The target is a HEAT repeat domain-containing protein from Planctomycetales.

Target sequence: MPTLDEIKDTLWLYSTHQQNPSQVDEAHAALNGFGDLVIDGLIWGLQHSNIDLKLLALQLLQENFDDAKRALPAVRALITDDEDRLVRVTAINTLNVMGDSSCDLIPLLSPRLESDDDFERFLAAANLWRSSRSEDAYVVLRRESAQEGSPLAVMADDFLKNS

Starting nanobody binder, numbered sequentially along the chain: QVQLVESGGGSVQAGGSLRLSCVASGDTDKIRATGWFRQAPGKEREGVAALDRRDGFSYYADSVKGRFTVSLDNAKNTVYLQMNSLKPEDTALYYCAAHRFSILDPLLARYWAYWGQGTQVTVSA

This is the structural model for those sequences.
Amino acid sequence: MPTLDEIKDTLWLYSTHQQNPSQVDEAHAALNGFGDLVIDGLIWGLQHSNIDLKLLALQLLQENFDDAKRALPAVRALITDDEDRLVRVTAINTLNVMGDSSCDLIPLLSPRLESDDDFERFLAAANLWRSSRSEDAYVVLRRESAQEGSPLAVMADDFLKNS
Amino acid sequence: QVQLVESGGGSVQAGGSLRLSCVASGDTDKIRATGWFRQAPGKEREGVAALDRRDGFSYYADSVKGRFTVSLDNAKNTVYLQMNSLKPEDTALYYCAAHRFSILDPLLARYWAYWGQGTQVTVSA
Repeated sequence: MPTLDEIKDTLWLYSTHQQNPSQVDEAHAALNGFGDLVIDGLIWGLQHSNIDLKLLALQLLQENFDDAKRALPAVRALITDDEDRLVRVTAINTLNVMGDSSCDLIPLLSPRLESDDDFERFLAAANLWRSSRSEDAYVVLRRESAQEGSPLAVMADDFLKNS
Repeated sequence: QVQLVESGGGSVQAGGSLRLSCVASGDTDKIRATGWFRQAPGKEREGVAALDRRDGFSYYADSVKGRFTVSLDNAKNTVYLQMNSLKPEDTALYYCAAHRFSILDPLLARYWAYWGQGTQVTVSA
């Protein structure tokens, strides 16, 4: 049976060798074999100071591990002004993929509607529209859907029609 | 193991077109996203275009928007890069890449695990 320390070591190795296919494949296969403790390791990774480890933990949570929703409080904690932009945007996407749509997200995500980052704005708006029908989120989604050439325009239009 | 093989490179005059292909083989159900990167001599590798297989959406560098199109043929596990209105500045070694996760910043090379050997594109004035 794996220990939490073995899971942490595996996550660290994965995060530092992401361009090495054999290391990535081995580490990923090991994580799939760790059972319930993998979520504890992912929470540790989300709380770590290393950006690449945070990003890896967020991306792994999108793969529907059992009991993954237990990590949602740690994912939400990454959505702050002083966090790395890519970590923050990836955290918002991870909430969306995991289906986190609680009304408690309004104060957390509403400031992200003003972001200079197109993905951050869209992802926050998508969540807030689905979870609370936020009028500010609707305005963002409508504006994005009207922009010719925007990679997000089709996603925004589809989301408005099917949510 | 995932293997990526590019083809379709060559020499063309400015204003011309080329279509690159990238065939994926092996454990291709592990692939969530594919992308095209390029590296000119003495320069850093830069993202050109990417496609997220789950969402079907495409991403492009500003320098190629409107000229390049990425597309996917799922039945053949093949990603294409159609390059129109080619400029000498597009001369580079073009790499196909694949990624296991959803793309949020698809034009950054450091997170892509699977890479092809590259195919040369040369655009003469």

Every structure and outcome here is a computed prediction, with no measurement behind it.

Round 1. In the binder's CDR3 loop, R100 forms a salt bridge with target D25 and both touches and hydrogen-bonds to H28, while R110 pairs with target D52. Is the predicted effect on affinity of R to T at position 100, with R to S at position 110, positive, negative, or null?

Result: Strongly negative, so the starting design remains the parent, the best design so far. No reliable complex emerges, probably because short, neutral side chains cannot replace the charge pairs with these aspartates.

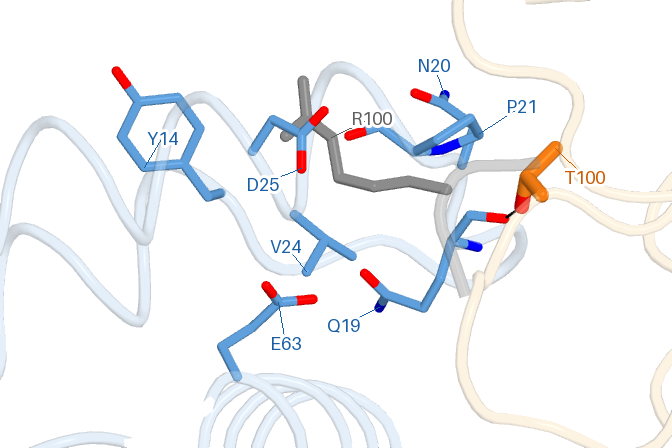
R to T at position 100, old side chain gray and new orange, with target residues including V24 and D25 in blue. Throughout, dashed lines are the polar contacts of just the one model drawn; some don't hold up in repeat predictions, and the text doesn't count them.

Round 2. Binder S58 in CDR2 grazes target P151, and F101 in CDR3 lies against target Y14, L56, Q59, L60 and E63. With S to T at position 58 and F to L at position 101, is the variant a poorer predicted binder than the parent?

Result: No, it is predicted to bind better and becomes the parent. T58 still grazes P151, while L101 meets target H28, Q59, L60 and E63. Binder R54 gains a salt bridge to target E63, and A113 reaches target V24. Leucine may fit these helices more comfortably, though neither mutation is tested alone.

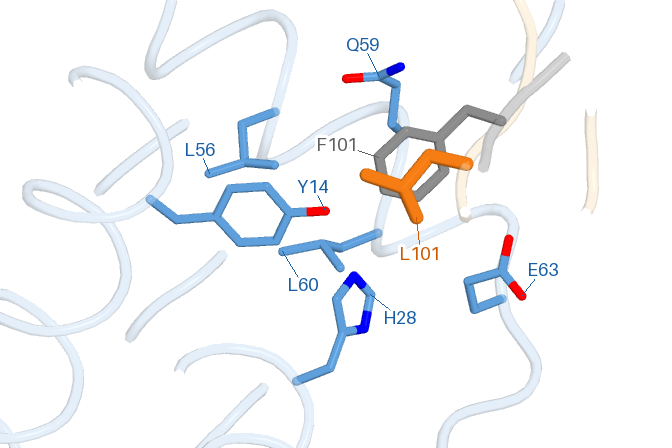
F to L at position 101, among target H28, Q59 and L60.

Round 3. Binder R32 in CDR1 forms a salt bridge with target E63. Is R to K at position 32 likely to make the binder stickier?

Result: No, likely about unchanged, and the parent stays. Lysine keeps the bridge, suggesting that either positive side chain serves. Elsewhere, binder R54 loses its bridge to E63, while D105 gains one to target R85.

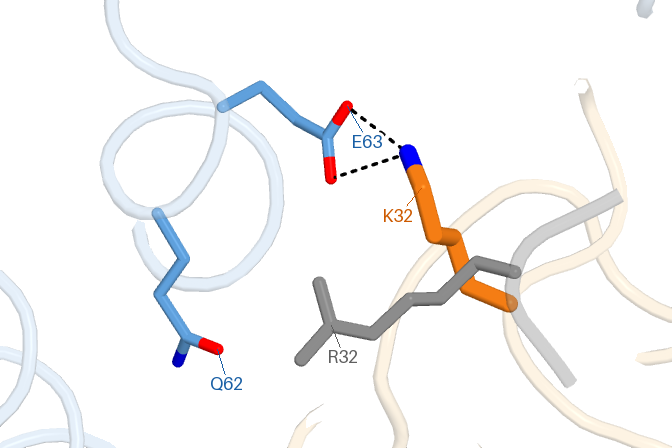
R to K at position 32, beside target Q62 and E63.

Round 4. In CDR3, L104 rests on target L55, Q59 and T90, and binder Y111 also meets L55. Is the predicted effect on affinity of L to A at position 104, with Y to V at position 111, positive, negative, or null?

Result: Strongly negative, and both are discarded. The binder cannot be placed with confidence. Shrinking both side chains plausibly uncovers the hydrophobic surface around target L55.

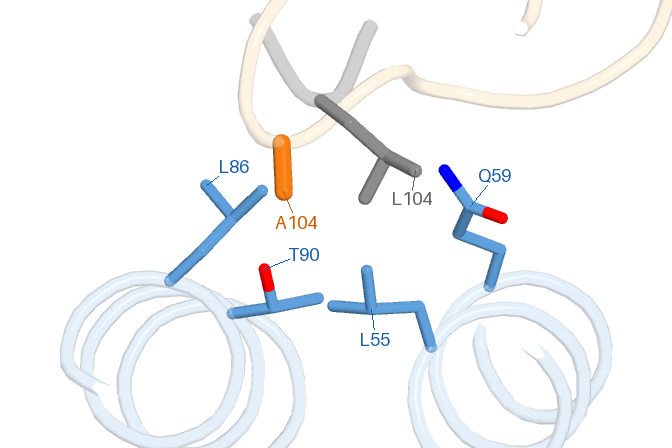
L to A at position 104, near target L55, Q59 and T90.

Round 5. Binder F57 in CDR2 leans on target M155, and L101 contacts target H28, Q59, L60 and E63. Do F to V at position 57 and L to H at position 101 give a poorer predicted binder?

Result: Yes, a far poorer one, with no dependable binding mode, and the parent stands. Valine may fall short of M155, and polar histidine may suit L60 less well than leucine does.

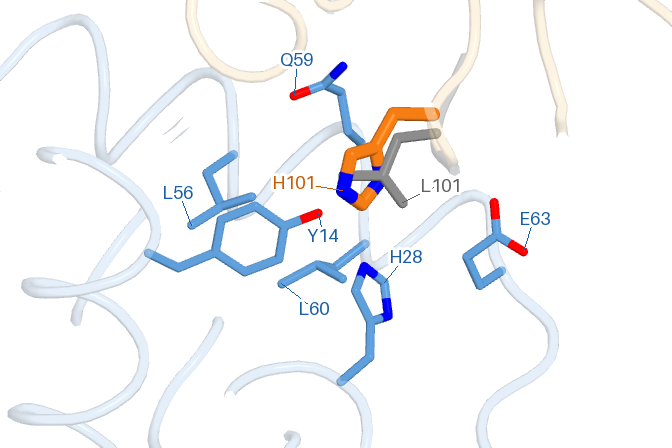
L to H at position 101, overlaid on the parent's pose near target H28 and L60.

Round 6. Binder L101 occupies that same pocket, while Y114 in CDR3 covers target P21 and D25 and hydrogen-bonds to D25. Are L to I at position 101 and Y to L at position 114 likely to make the binder stickier?

Result: No, likely much less sticky, and neither is kept. The complex is uncertain. Leucine lacks tyrosine's hydrogen-bonding hydroxyl, and isoleucine branches closer to the backbone than leucine; either could be responsible.

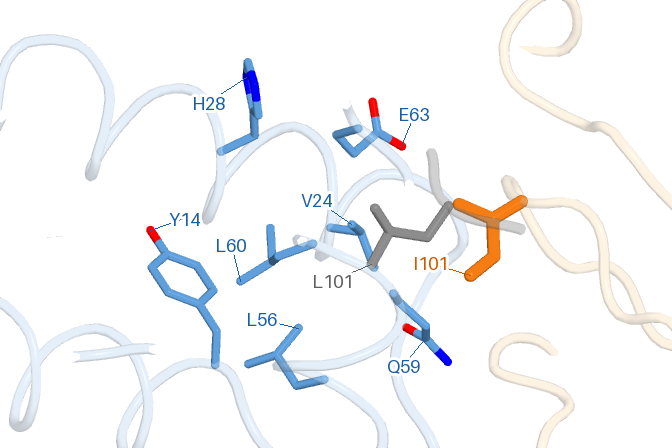
L to I at position 101, among target H28, Q59 and L60.

Round 7. The parent's L101 still touches target H28, Q59, L60 and E63. Is the predicted effect on affinity of L to N at position 101 positive, negative, or null?

Result: Strongly negative, with no convincing complex, so leucine stays. Asparagine is roughly similar in shape but polar, which suggests that this pocket depends on hydrophobic contact.

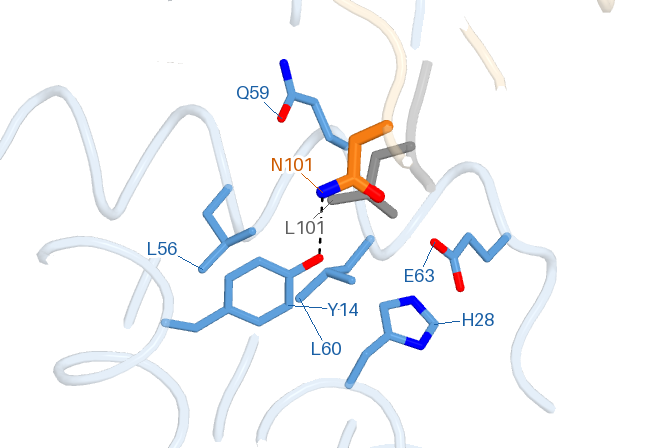
L to N at position 101, near target Y14, L56 and L60.

Round 8. Binder R100 pairs with target D25 and lies against H28. Nearby in CDR3, S102 hydrogen-bonds to target Q62 and has a backbone hydrogen bond with Q59. Do R to W at position 100 and S to T at position 102 give a poorer predicted binder?

Result: Yes, far poorer, and both are dropped. No trustworthy arrangement is found. Tryptophan removes the charge facing D25, a plausible cause, although threonine's extra methyl group could also crowd the site.

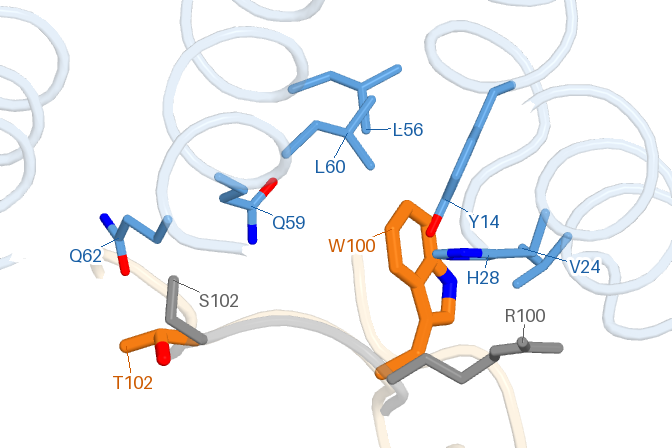
R to W at position 100 and S to T at position 102, overlaid on the parent's pose near target H28, Q59 and Q62.

Round 9. Binder H99 in CDR3 only brushes target Y14 and Q59. Is H to F at position 99 likely to make the binder stickier?

Result: No, likely far less sticky, and the parent is retained. The variant has no well-defined placement. Such faint contacts do not explain the loss, but a larger ring might disturb the loop.

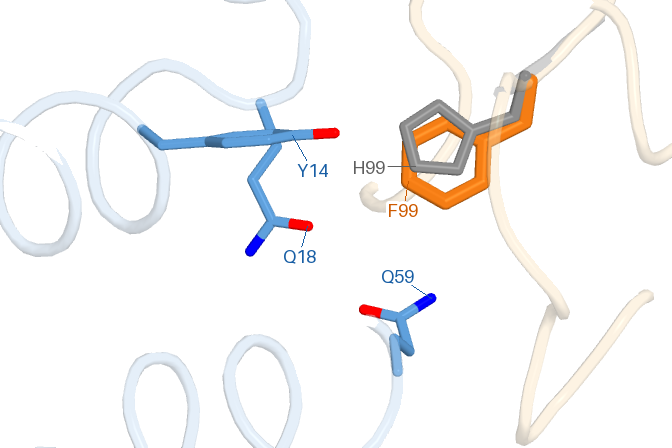
H to F at position 99, overlaid on the parent's pose near target Y14, Q18 and Q59.

Round 10. Binder R110 forms a salt bridge with target D52. Is the predicted effect on affinity of R to K at position 110 positive, negative, or null?

Result: Positive, and this variant becomes the parent. K110 preserves the bridge, and binder framework residue Q1 gains a backbone hydrogen bond with target D25. Lysine's smaller charged group may be easier to accommodate.

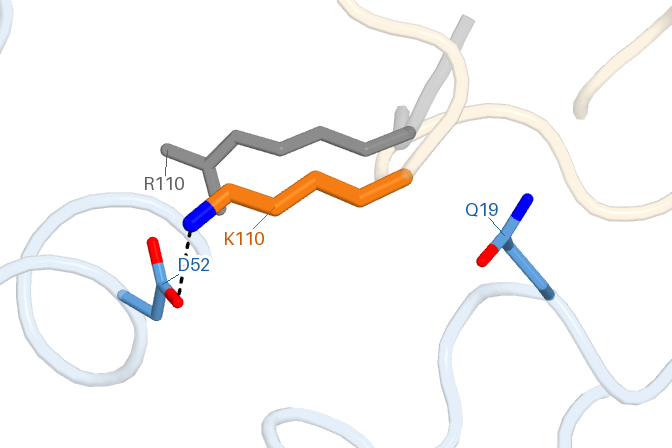
R to K at position 110, beside target Q19 and D52.

Round 11. In CDR3, I103 has no lasting target contact, A109 makes a backbone hydrogen bond with target Q19, and W112 skims target Q18 and Q19. Do I to T at position 103, A to E at position 109 and W to Y at position 112 give a poorer predicted binder?

Result: No, a better one, and all three are carried forward. T103 grazes target Q59, while E109 and Y112 keep the earlier contacts. Binder L104, D105 and A113 gain contact with target V89, L86 and Q19 respectively, though binder Q1, R54 and S102 lose hydrogen bonds. The benefit may come from the loop settling differently.

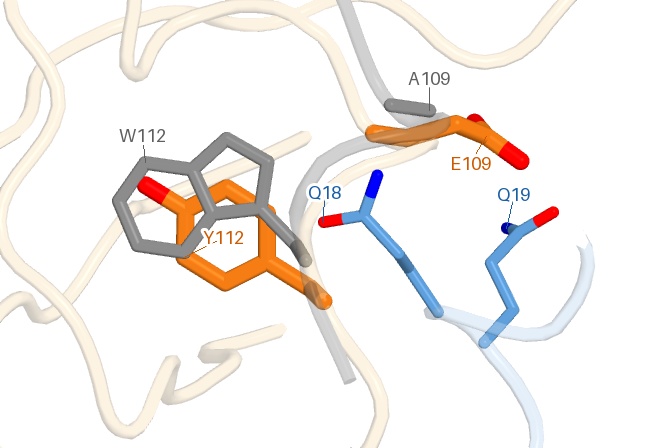
W to Y at position 112 and A to E at position 109, beside target Q18 and Q19.

Round 12. Binder L101 now contacts target Y14, H28, Q59, L60 and E63, while Y111 lightly touches target Q18, L55, Q59 and L86. Are L to W at position 101 and Y to F at position 111 likely to make the binder stickier?

Result: No, likely much less sticky, with no reliable complex, so the parent stays. Tryptophan may overfill the pocket, though losing the tyrosine hydroxyl could also matter.

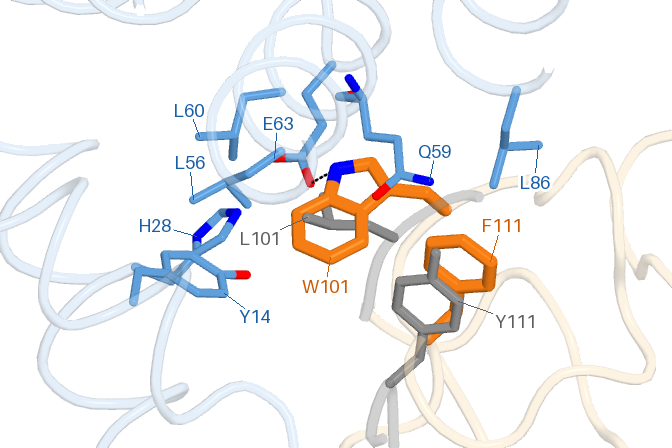
L to W at position 101 and Y to F at position 111, with target H28, L60 and L86.

Round 13. In CDR3, H99 brushes target Q18 and Q59, and L108 makes no consistent target contact. Is the predicted effect on affinity of H to A at position 99, with L to N at position 108, positive, negative, or null?

Result: Positive, giving a new parent. Neither new residue steadily touches the target, so the effect is probably indirect. Binder Q1 and R54 regain hydrogen bonds with target D25 and Q62 respectively, and R100 reaches target V24, although R54 leaves target V97.

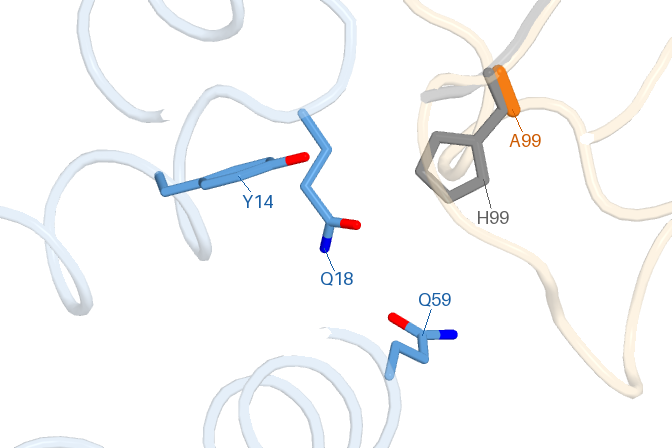
H to A at position 99, near target Y14, Q18 and Q59.

Round 14. Binder L101 sits among target Y14, H28, Q59, L60 and E63, and E109 has a backbone hydrogen bond with target Q19. Do L to F at position 101 and E to A at position 109 give a poorer predicted binder?

Result: Yes, far poorer, and neither reversion is kept. A109 retains the hydrogen bond and F101 adds target L56, but binder Q1 loses target D25 and R54 loses part of its hold on target Q62. The ring may displace neighboring contacts, consistent with round 2, although its effect is not isolated.

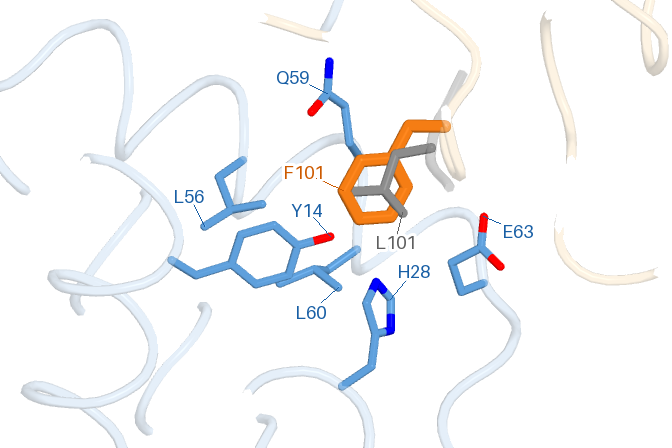
L to F at position 101, among target Y14, L56 and L60.

Round 15. Binder R54 in CDR2 touches and hydrogen-bonds to target Q62 and pairs with E63. Binder L101 fills its pocket, and K110 pairs with target D52. Are R to Q at position 54, L to H at position 101 and K to S at position 110 likely to make the binder stickier?

Result: No, likely far less sticky, and the parent stands. Q54 loses steady contact, S110 only skims target Q18 and Q19, and binder R32 loses its bridge to E63. H101 touches target Y14 and Q59 and hydrogen-bonds to Q18 and Q59, apparently too little to offset the lost charge pairs and packing.

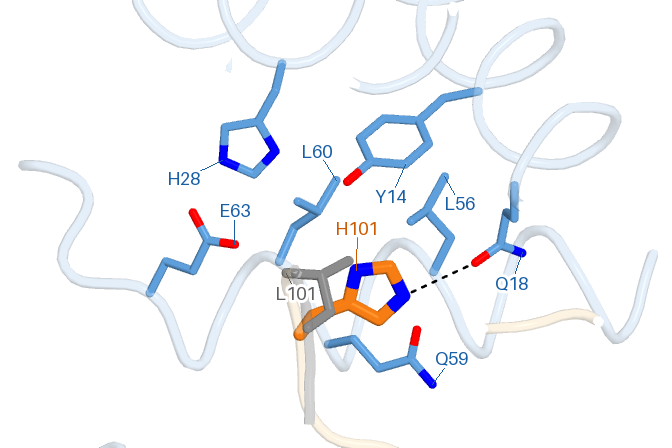
L to H at position 101, near target Y14, Q18 and Q59.

Round 16. Binder F57 rests on target M155, and Y111 grazes target Q18, L55, Q59 and L86. Is the predicted effect on affinity of F to L at position 57, with Y to W at position 111, positive, negative, or null?

Result: Roughly null, so the parent is kept. L57 still meets M155, W111 settles against Q18 and L55, and binder L104 reaches target F119. Both positions seem to accept another large hydrophobic residue, unless opposing effects cancel.

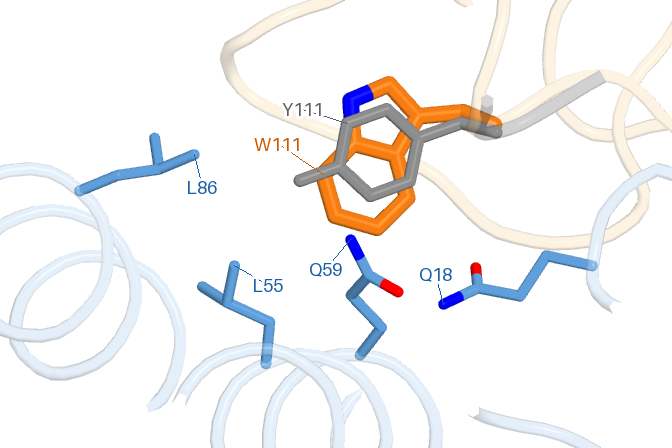
Y to W at position 111, beside target Q18, L55 and L86.

Round 17. In CDR3, T103 brushes target Q59, and A113 nestles against target Q19, P21 and V24. Do T to D at position 103 and A to Y at position 113 give a poorer predicted binder?

Result: Yes, far poorer, with no credible placement, and both are discarded. Tyrosine is probably too large for alanine's niche, though the new negative charge may contribute.

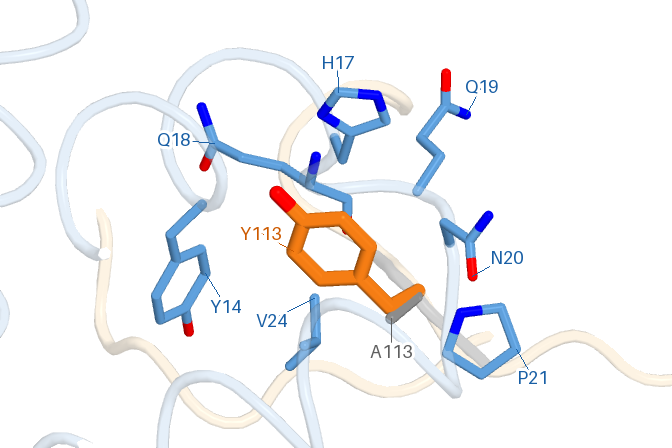
A to Y at position 113, overlaid on the parent's pose near target Q19, P21 and V24.

The best design overall comes from round 13 and also carries the mutations of rounds 2, 10 and 11. It is predicted to bind far better than the starting nanobody, with a confidently modelled interface.

Final sequence: QVQLVESGGGSVQAGGSLRLSCVASGDTDKIRATGWFRQAPGKEREGVAALDRRDGFTYYADSVKGRFTVSLDNAKNTVYLQMNSLKPEDTALYYCAAARLSTLDPLNEKYYAYWGQGTQVTVSA

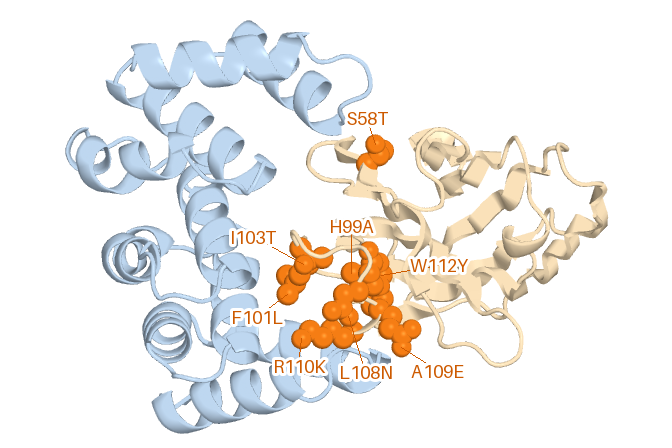
The final complex, target pale blue and binder pale orange, with side chains that differ from the start as orange spheres.

The predictions favor a binder that meets this target's acidic residues with positive side chains: R100 for target D25, K110 for target D52, and R32 and R54 for target E63. Lysine does better than arginine at position 110 and about as well at position 32. Every variant that removes any of these charges fares much worse, though always alongside other mutations.

For packing, they favor leucine at binder position 101, against target Y14, H28, Q59, L60 and E63. Small A113 appears suited to target Q19, P21 and V24, while Y114 offers a ring to target P21 and a hydrogen bond to D25. Binder F57, Y59, L104 and D105 extend the interface over target M155, F119, V89 and L86 respectively, and E109 holds target Q19 through a backbone hydrogen bond.

The predictions argue most directly against asparagine at position 101 and phenylalanine at position 99. Combined mutations also caution against aromatic residues or isoleucine at 101, bulk at 113, loss of the tyrosine at 114, and shrinking 104 and 111 together.